Interviewer: A phenylalanine sits on a helix in the middle of this site, with another a turn away. The target is an FkbM family methyltransferase from Pseudomonadota, possibly just one domain of it, and the binder is a nanobody.

The target sequence is MLYETKDNFKIYLDLRQYHMTFGIFNGQYEKFDIDIIKAVTPDKGVFFDVGGNVGYYSLSVATKPNFSGKIVSFEPLPHLWNLFSKSIVENKLSKIVTVHKLALADAPGTMELNTAEHTVNAGATSLIAGSGNTKSERSTKVETLDAMAKGLKPDSIKIDIEGAEGLFFAGAVKTIPASNPTMLVEVNREVLATLSKTTPGRIFDRLAGWGYEVWEVLEDSVRQLPTPQAIDTAFPAGRVANILAIHPDRKRDVAERLKTLNLTL

The starting nanobody is QVQLQESGGGLVQAGGSLRLSCAASGNTFRGKPMGWYRQAPGKEREFVAAIGRNGNTLYADSVKGRFTISRDNAKNTVYLQMNSLKPEDTAVYYCASPDTGYWGQGTQVTVSS

This is the structural model for those sequences.
Amino acid sequence: MLYETKDNFKIYLDLRQYHMTFGIFNGQYEKFDIDIIKAVTPDKGVFFDVGGNVGYYSLSVATKPNFSGKIVSFEPLPHLWNLFSKSIVENKLSKIVTVHKLALADAPGTMELNTAEHTVNAGATSLIAGSGNTKSERSTKVETLDAMAKGLKPDSIKIDIEGAEGLFFAGAVKTIPASNPTMLVEVNREVLATLSKTTPGRIFDRLAGWGYEVWEVLEDSVRQLPTPQAIDTAFPAGRVANILAIHPDRKRDVAERLKTLNLTL
Amino acid sequence: QVQLQESGGGLVQAGGSLRLSCAASGNTFRGKPMGWYRQAPGKEREFVAAIGRNGNTLYADSVKGRFTISRDNAKNTVYLQMNSLKPEDTAVYYCASPDTGYWGQGTQVTVSS
């Protein structure tokens, strides 16, 4: 279904992705989170969209006023990748936005995609290695961000890969420290444990090891999480939300940009 | 938790009209998109229509121009006006709050030729 958003871009939506599609249709799908990533991405900046889905974050950044930068996105699900690719063409954004049909993790290879045949939410499909609980055994190419960045230095990254975030960071050990991008990262304790064999606290420790401050993204505000215990407490089982990782080298610029959203860091 | 309760289904002749209603409680309804889906026997559930918090609407191509979705926020109710009904419209119609994952039990619509 082709839908024209209030931000004057068109997007191909999957009507079986109930939460995302009708959140976008209602104008409320992760609106604060999208406003953050748009604000912290410079007009000539580089944005990486990891887990691009139907392309809502990428298209929102690409069509913000005065944007003349570059966007590189990664979406392993063929159906979502196809919808995203069609939306890029529909908006004439092929010179600005590239979407790769692959997953990002800790090493190159292949992974099986676990598609639930009886769900109507394609975005709920997860990367489940070896579980075999469904009849669909589709595979996807896997690469590291370090291999795929090809010398590009992102100013911002969105990471939403449904529990593979720990594997992603393990594959980004050159790219992230080289440019200190501002990052928006989904945290889901249960799927982090399953797919990345890690915890929110260990994700914090990796980000802190690179020098990052970690901020919880709330409905209309942000709150600093100063310790790994703070993030573990904020993200119990059953909670799914984003954190904002800000490197001190960018903090002054990010703080200035976030004033447009009435945020004080 | 919230219940969605459909009503207004039944048997109608081809070319006829029918109006479906869906009553919802406040937290499923207020500020949320509401929609209608349908499922014919042996087929996948398919999208019919949706209405956003601000009254913006979306229709499946197969019903566009024939069906009208509306909402009454004071009554926490969403409606589906179905005109120029065809035998292909025969299905169980489900009210949904798709953002929250709540579904009604469905109401049967049967269009005879």

How do the two meet?

Designer: Every structure and outcome here is a computed view of the interface, not a laboratory measurement. Nanobody positions are numbered straight along the chain, not by an antibody scheme.

That central residue is the target's Phe22, on a helical stretch with Tyr18, His19, Gly23, Phe25 and Asn26. The binder surrounds it with Pro33 from CDR1, Ala50 from CDR2, Pro98 from CDR3 and Phe47 from the framework. The backbones of the binder's Gly31 and Arg53 hydrogen-bond to Asn26.

Interviewer: The first step is G52R, in CDR2. What happens?

Designer: It is computed to be unfavorable. The binder's Gly52 only grazes the target's Phe25 and Asn26, and with arginine there the complex has no reliable predicted arrangement. The long, charged side chain may not fit so close to the helix, but there are no trustworthy contacts to confirm that.

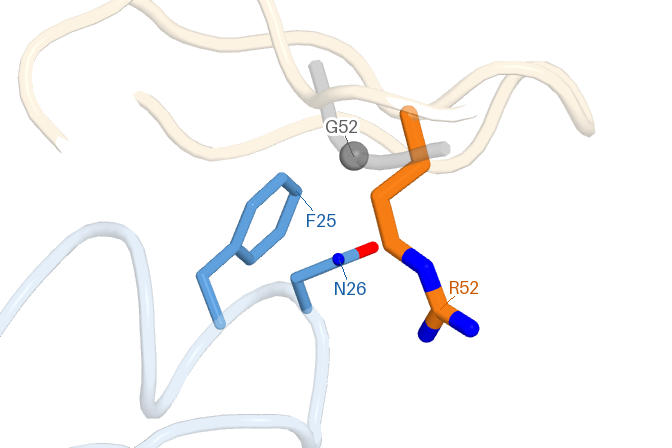
G52R is shown beside the target's Phe25 and Asn26, with the old side chain gray, the new one orange and target residues blue. Each close-up shows one of several predicted models, with close polar atoms joined by dashes; only those that persist from model to model count as bonds in the text.

Interviewer: What about G52N, at the same position?

Designer: That is a large predicted gain, and it becomes the best design so far. Asn52 hydrogen-bonds to the backbone of the target's Phe25 and rests against Phe25 and Asn26. Meanwhile the binder's Asn56 gives up its own hydrogen bond and packing with Phe25. A short amide can satisfy an exposed backbone group without needing much room, and position 52 seems the better place to do it from.

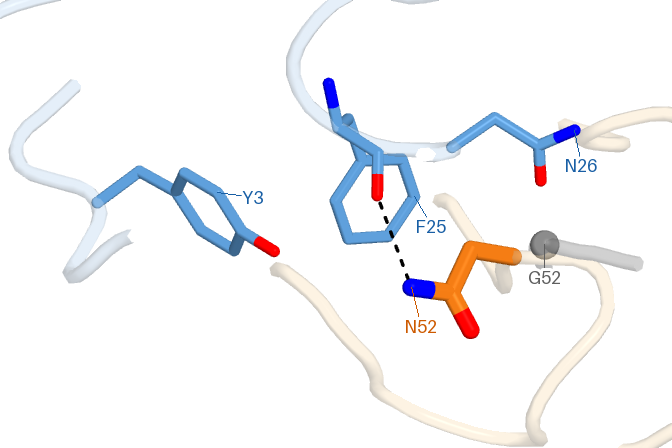
G52N is shown with the target's Tyr3, Phe25 and Asn26.

Interviewer: With Asn52 in place, the next mutation is D99Y, in CDR3.

Designer: It is predicted to improve binding, and it is kept. Asp99 offered only a hydrogen bond to the target's His19. Tyr99 bonds to His19 through its backbone and lies against His19, Phe22, Gly23 and Gln28. The ring may help by covering the flat spot that Gly23 leaves on the helix, although removing a charge next to Phe22 could matter too.

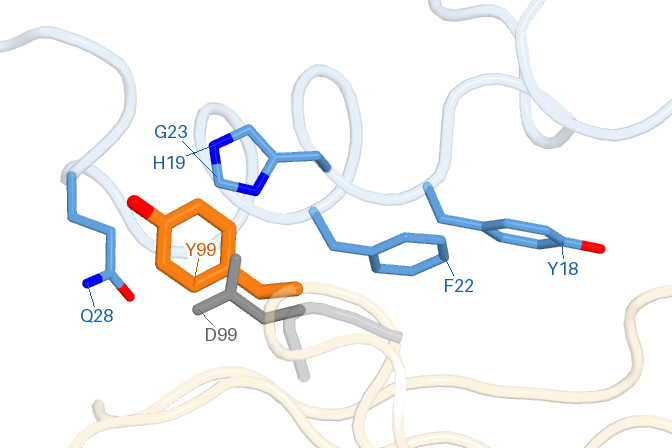
D99Y is shown with the target's Tyr18, His19, Phe22, Gly23 and Gln28.

Interviewer: How does R53K compare, back in CDR2?

Designer: The predicted effect is neutral, so Arg53 stays. Lysine keeps the hydrogen bond from the binder's backbone to the target's Asn26, and still packs there. Arginine's additional bond to the Asn26 backbone disappears, apparently at little cost.

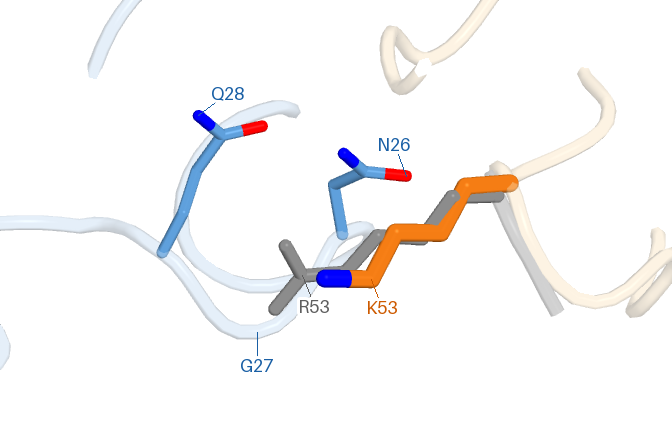
R53K is shown near the target's Asn26, Gly27 and Gln28.

Interviewer: And P33T, in CDR1?

Designer: This is predicted to destabilize the complex severely. The binder's Pro33 packs against the target's Phe22 and Asn26. Threonine still touches Phe22, reaches Phe25 and even adds hydrogen bonds to Asn26. Elsewhere, though, the binder's Asn52 stops packing on Asn26, and Tyr99 comes off Phe22. My inference is that the rigid, nonpolar proline sets a fit its neighbors depend on, which new hydrogen bonds cannot replace.

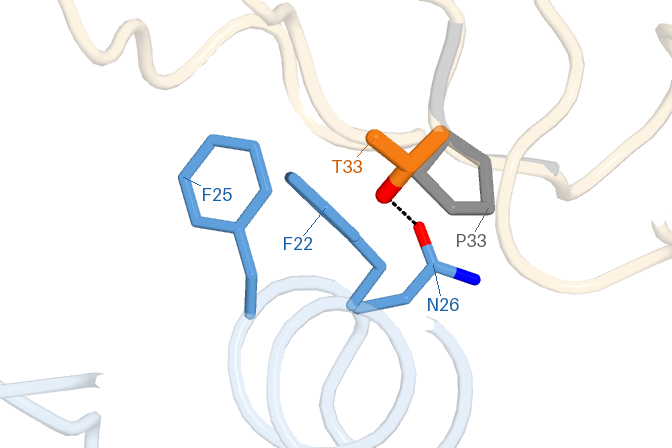
P33T is shown with the target's Phe22, Phe25 and Asn26, the old binder laid onto the new pose.

Interviewer: Does P98T, in CDR3, behave the same way?

Designer: It gives a predicted loss, though a less severe one. Thr98 lies against the target's Tyr18 and Phe22, just as Pro98 does, but the binder's neighboring Tyr99 loses its contact with Phe22. Proline restricts the backbone, so it may be holding this short loop in a shape that presents both residues to the helix.

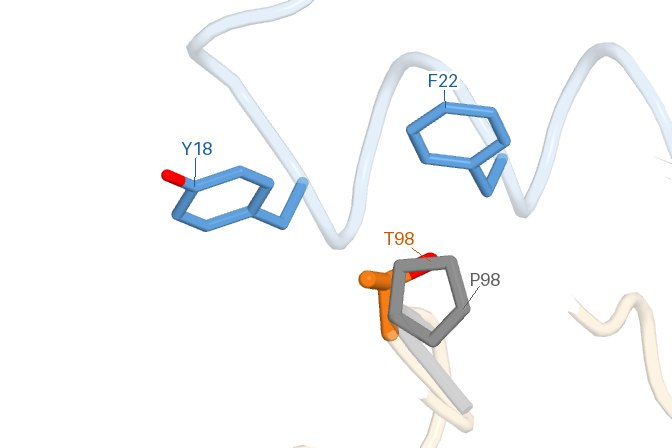
P98T is shown against the target's Tyr18 and Phe22.

Interviewer: The next step combines mutations in CDR2 and CDR3: T57R+Y99N.

Designer: Together they are predicted to impair binding. The binder's position 57 hardly reaches the target's Phe25 as either threonine or arginine. Asn99 hydrogen-bonds to the backbone of His19 and touches Phe22, but lacks the tyrosine's packing on His19, Gly23 and Gln28. The visible change is at 99, yet the blame cannot be assigned to either mutation alone.

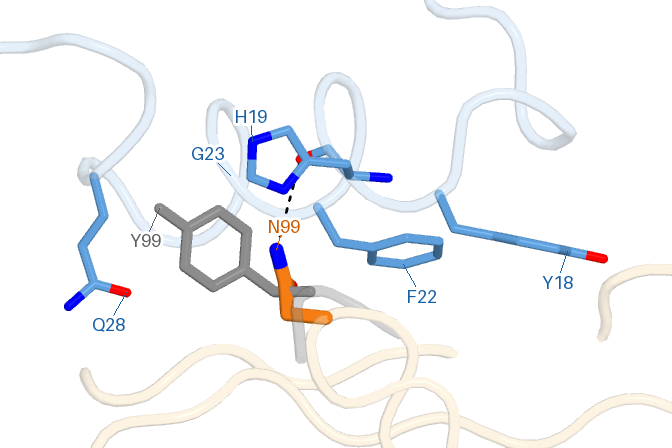
Y99N is shown with the target's Tyr18, His19, Phe22, Gly23 and Gln28.

Interviewer: What comes of N52F+Y99L?

Designer: The predicted effect is strongly negative. The binder's Asn52 and Tyr99 both had definite contacts along the target helix, and now no convincing placement emerges. Phenylalanine cannot make the side-chain hydrogen bond to the target's Phe25 backbone, and it is bulky, like the arginine tried there earlier. That makes position 52 a reasonable suspect, but the leucine could also contribute.

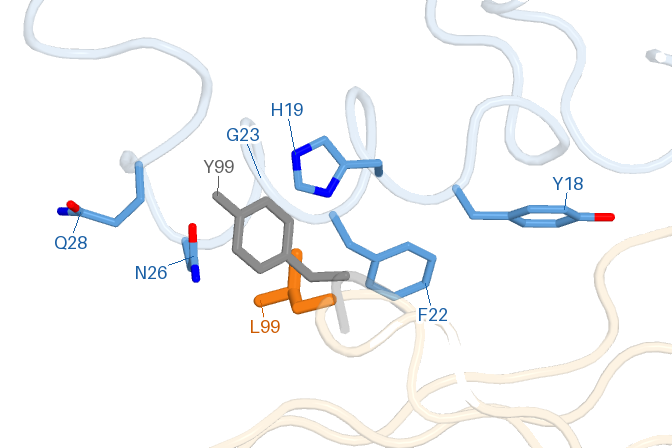
Y99L is shown with the target's Tyr18, His19, Phe22, Gly23, Asn26 and Gln28.

Interviewer: What does Y99T do by itself?

Designer: Predicted binding is essentially unchanged, and Tyr99 is retained. Thr99 touches only the target's Phe22, giving up the hydrogen bond to His19 and the wider packing. The contacts do not explain why that costs so little. It does revise the reading of D99Y: a large ring is not required, and the gain may have come from replacing aspartate with an uncharged residue able to lie on Phe22. Asparagine fits that description too, but its result is confounded by a second mutation.

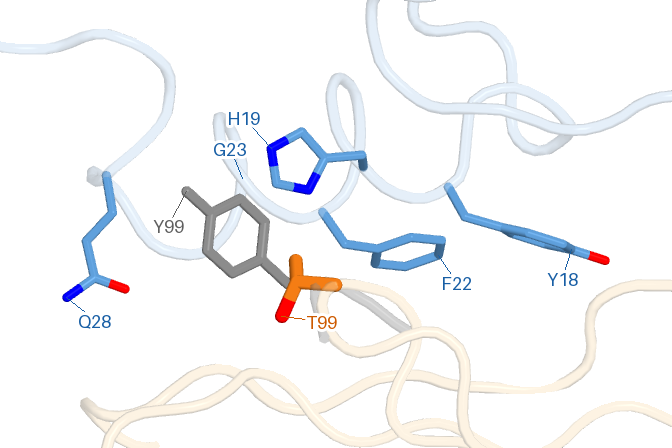
Y99T is shown with the target's Tyr18, His19, Phe22, Gly23 and Gln28.

Interviewer: And R53S, which shortens that CDR2 side chain and removes its charge?

Designer: It is computed to be neutral, so the best design so far stands. Ser53 loses arginine's packing on the target's Asn26 and its bond to that residue's backbone, but forms a hydrogen bond through its hydroxyl. Arginine, lysine and serine all bond to Asn26 through the binder's backbone, which suggests that this shared contact matters more than length or charge.

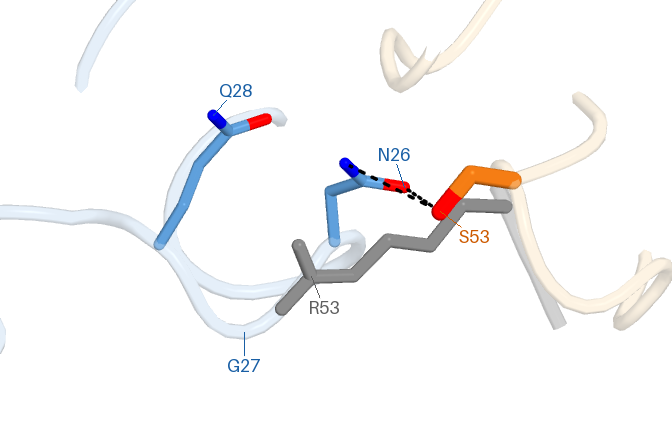
R53S is shown near the target's Asn26, Gly27 and Gln28.

Interviewer: Next comes N56E+T57R, both in CDR2.

Designer: The pair is predicted to stabilize the complex, and both mutations are carried forward. Since Asn52 arrived, the binder's Asn56 has only brushed the target's Phe25. Glu56 packs on Phe25 and reaches Tyr3, on a target strand, for both packing and a hydrogen bond. Glutamate is longer than asparagine, and its carboxylate is a good partner for a tyrosine hydroxyl. Arg57, like the threonine before it, scarcely meets Phe25. The contacts point toward Glu56, though it is not tested alone.

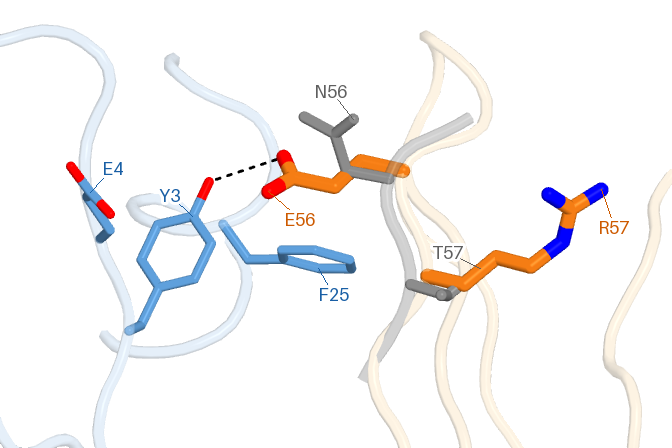
N56E+T57R is shown with the target's Tyr3, Glu4 and Phe25.

Interviewer: From that design, how does K32R+E56G fare?

Designer: It comes out as a predicted loss. The binder's position 32, in CDR1, stays at the fringe of the target's Asn26 and Gln28 with either side chain. Gly56 loses the hold on Tyr3 and only skims Phe25. That agrees with a useful role for the glutamate, although extra loop flexibility or the change at 32 might share responsibility.

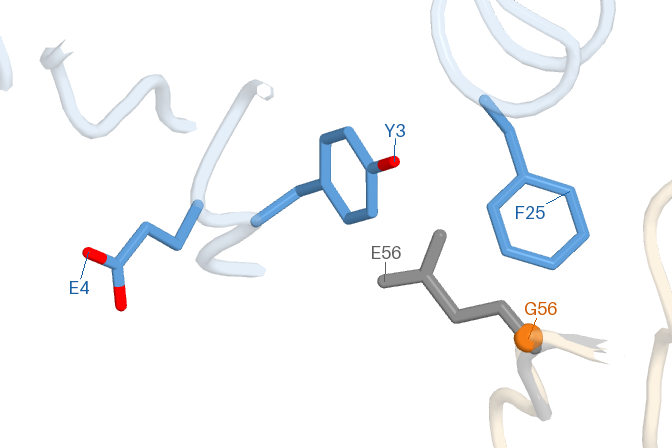
E56G is shown with the target's Tyr3, Glu4 and Phe25.

Interviewer: What about G31T+P98F, in CDR1 and CDR3?

Designer: That combination is computed to be unfavorable. The binder's Thr31 keeps the backbone hydrogen bond that glycine made to the target's Asn26. Phe98 touches Phe22 but loses proline's contact with Tyr18. The binder's Tyr99 also slips off Phe22 and Gln28, while Arg53 picks up Gln28. The disturbance at Tyr99 recalls P98T and suggests an altered CDR3, but a cost from Thr31 cannot be excluded.

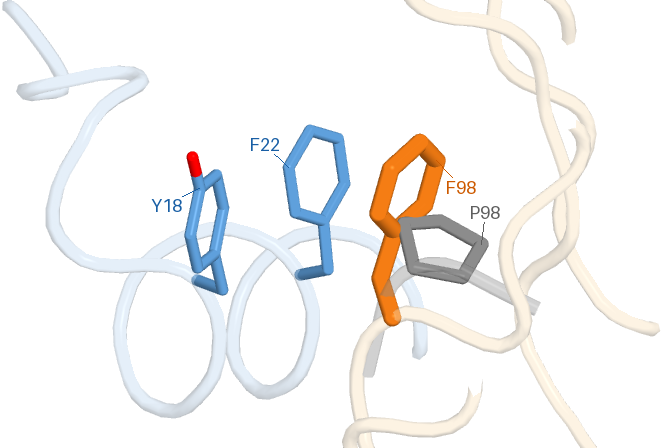
P98F is shown against the target's Tyr18 and Phe22.

Interviewer: And P98G alone?

Designer: The predicted loss is large. Gly98 makes almost no contact with the target's Tyr18 or Phe22, and the binder's Phe47 loses Phe22 as well. New packing of Arg53 on Gln28 and Tyr99 on Asn26 does not compensate. Glycine removes both proline's nonpolar surface and its stiffness, which may be why it does worse than threonine, which at least keeps the packing.

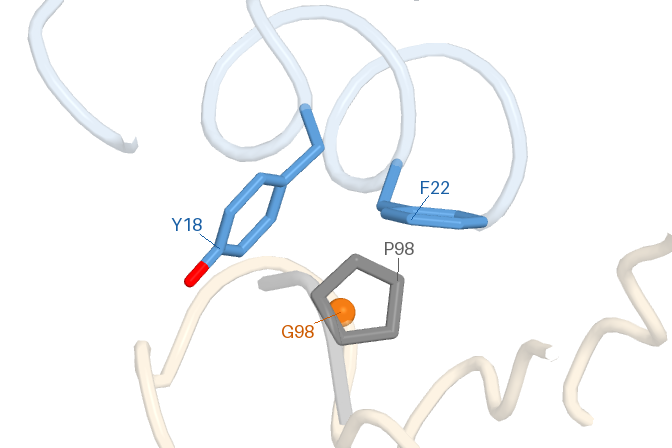
P98G is shown against the target's Tyr18 and Phe22.

Interviewer: Which design is best overall?

Designer: The one carrying G52N+N56E+T57R+D99Y. It is a large predicted gain over the start, and its interface is modelled with confidence, though real binding remains unknown.

Its sequence is QVQLQESGGGLVQAGGSLRLSCAASGNTFRGKPMGWYRQAPGKEREFVAAINRNGERLYADSVKGRFTISRDNAKNTVYLQMNSLKPEDTAVYYCASPYTGYWGQGTQVTVSS

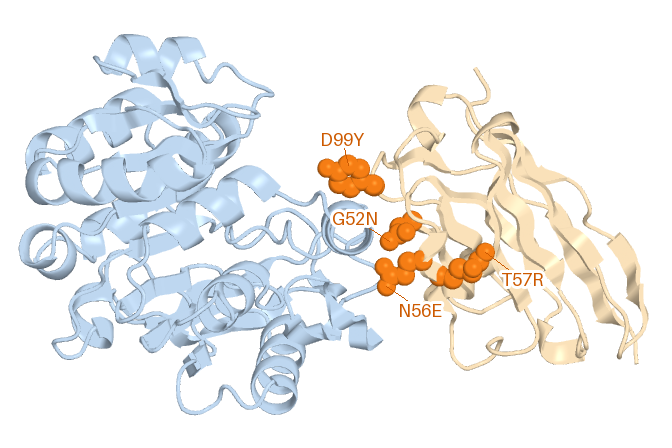
The whole final complex is shown with the target pale blue, the binder pale orange and the side chains that differ from the start as orange spheres.

Interviewer: So what does this target want from a binder?

Designer: The predictions favor a close, largely nonpolar fit around the target's Tyr18, Phe22 and Phe25, with the binder's prolines kept at 33 and 98. Ala50 and the framework residues Tyr37, Phe47, Leu58 and Trp103 complete that surface in the model, though none is varied here.

Around it, they favor well-placed hydrogen bonds: a short amide at binder position 52 for the target's Phe25 backbone, the binder's backbone at 31 and 53 for Asn26, and probably glutamate at 56 for Tyr3. Position 53 accepts arginine, lysine or serine, and at 99 tyrosine or threonine is preferable to aspartate.

They argue against bulk at 52, against replacing either proline, and against accepting extra hydrogen bonds at the expense of the packing around the target's Phe22.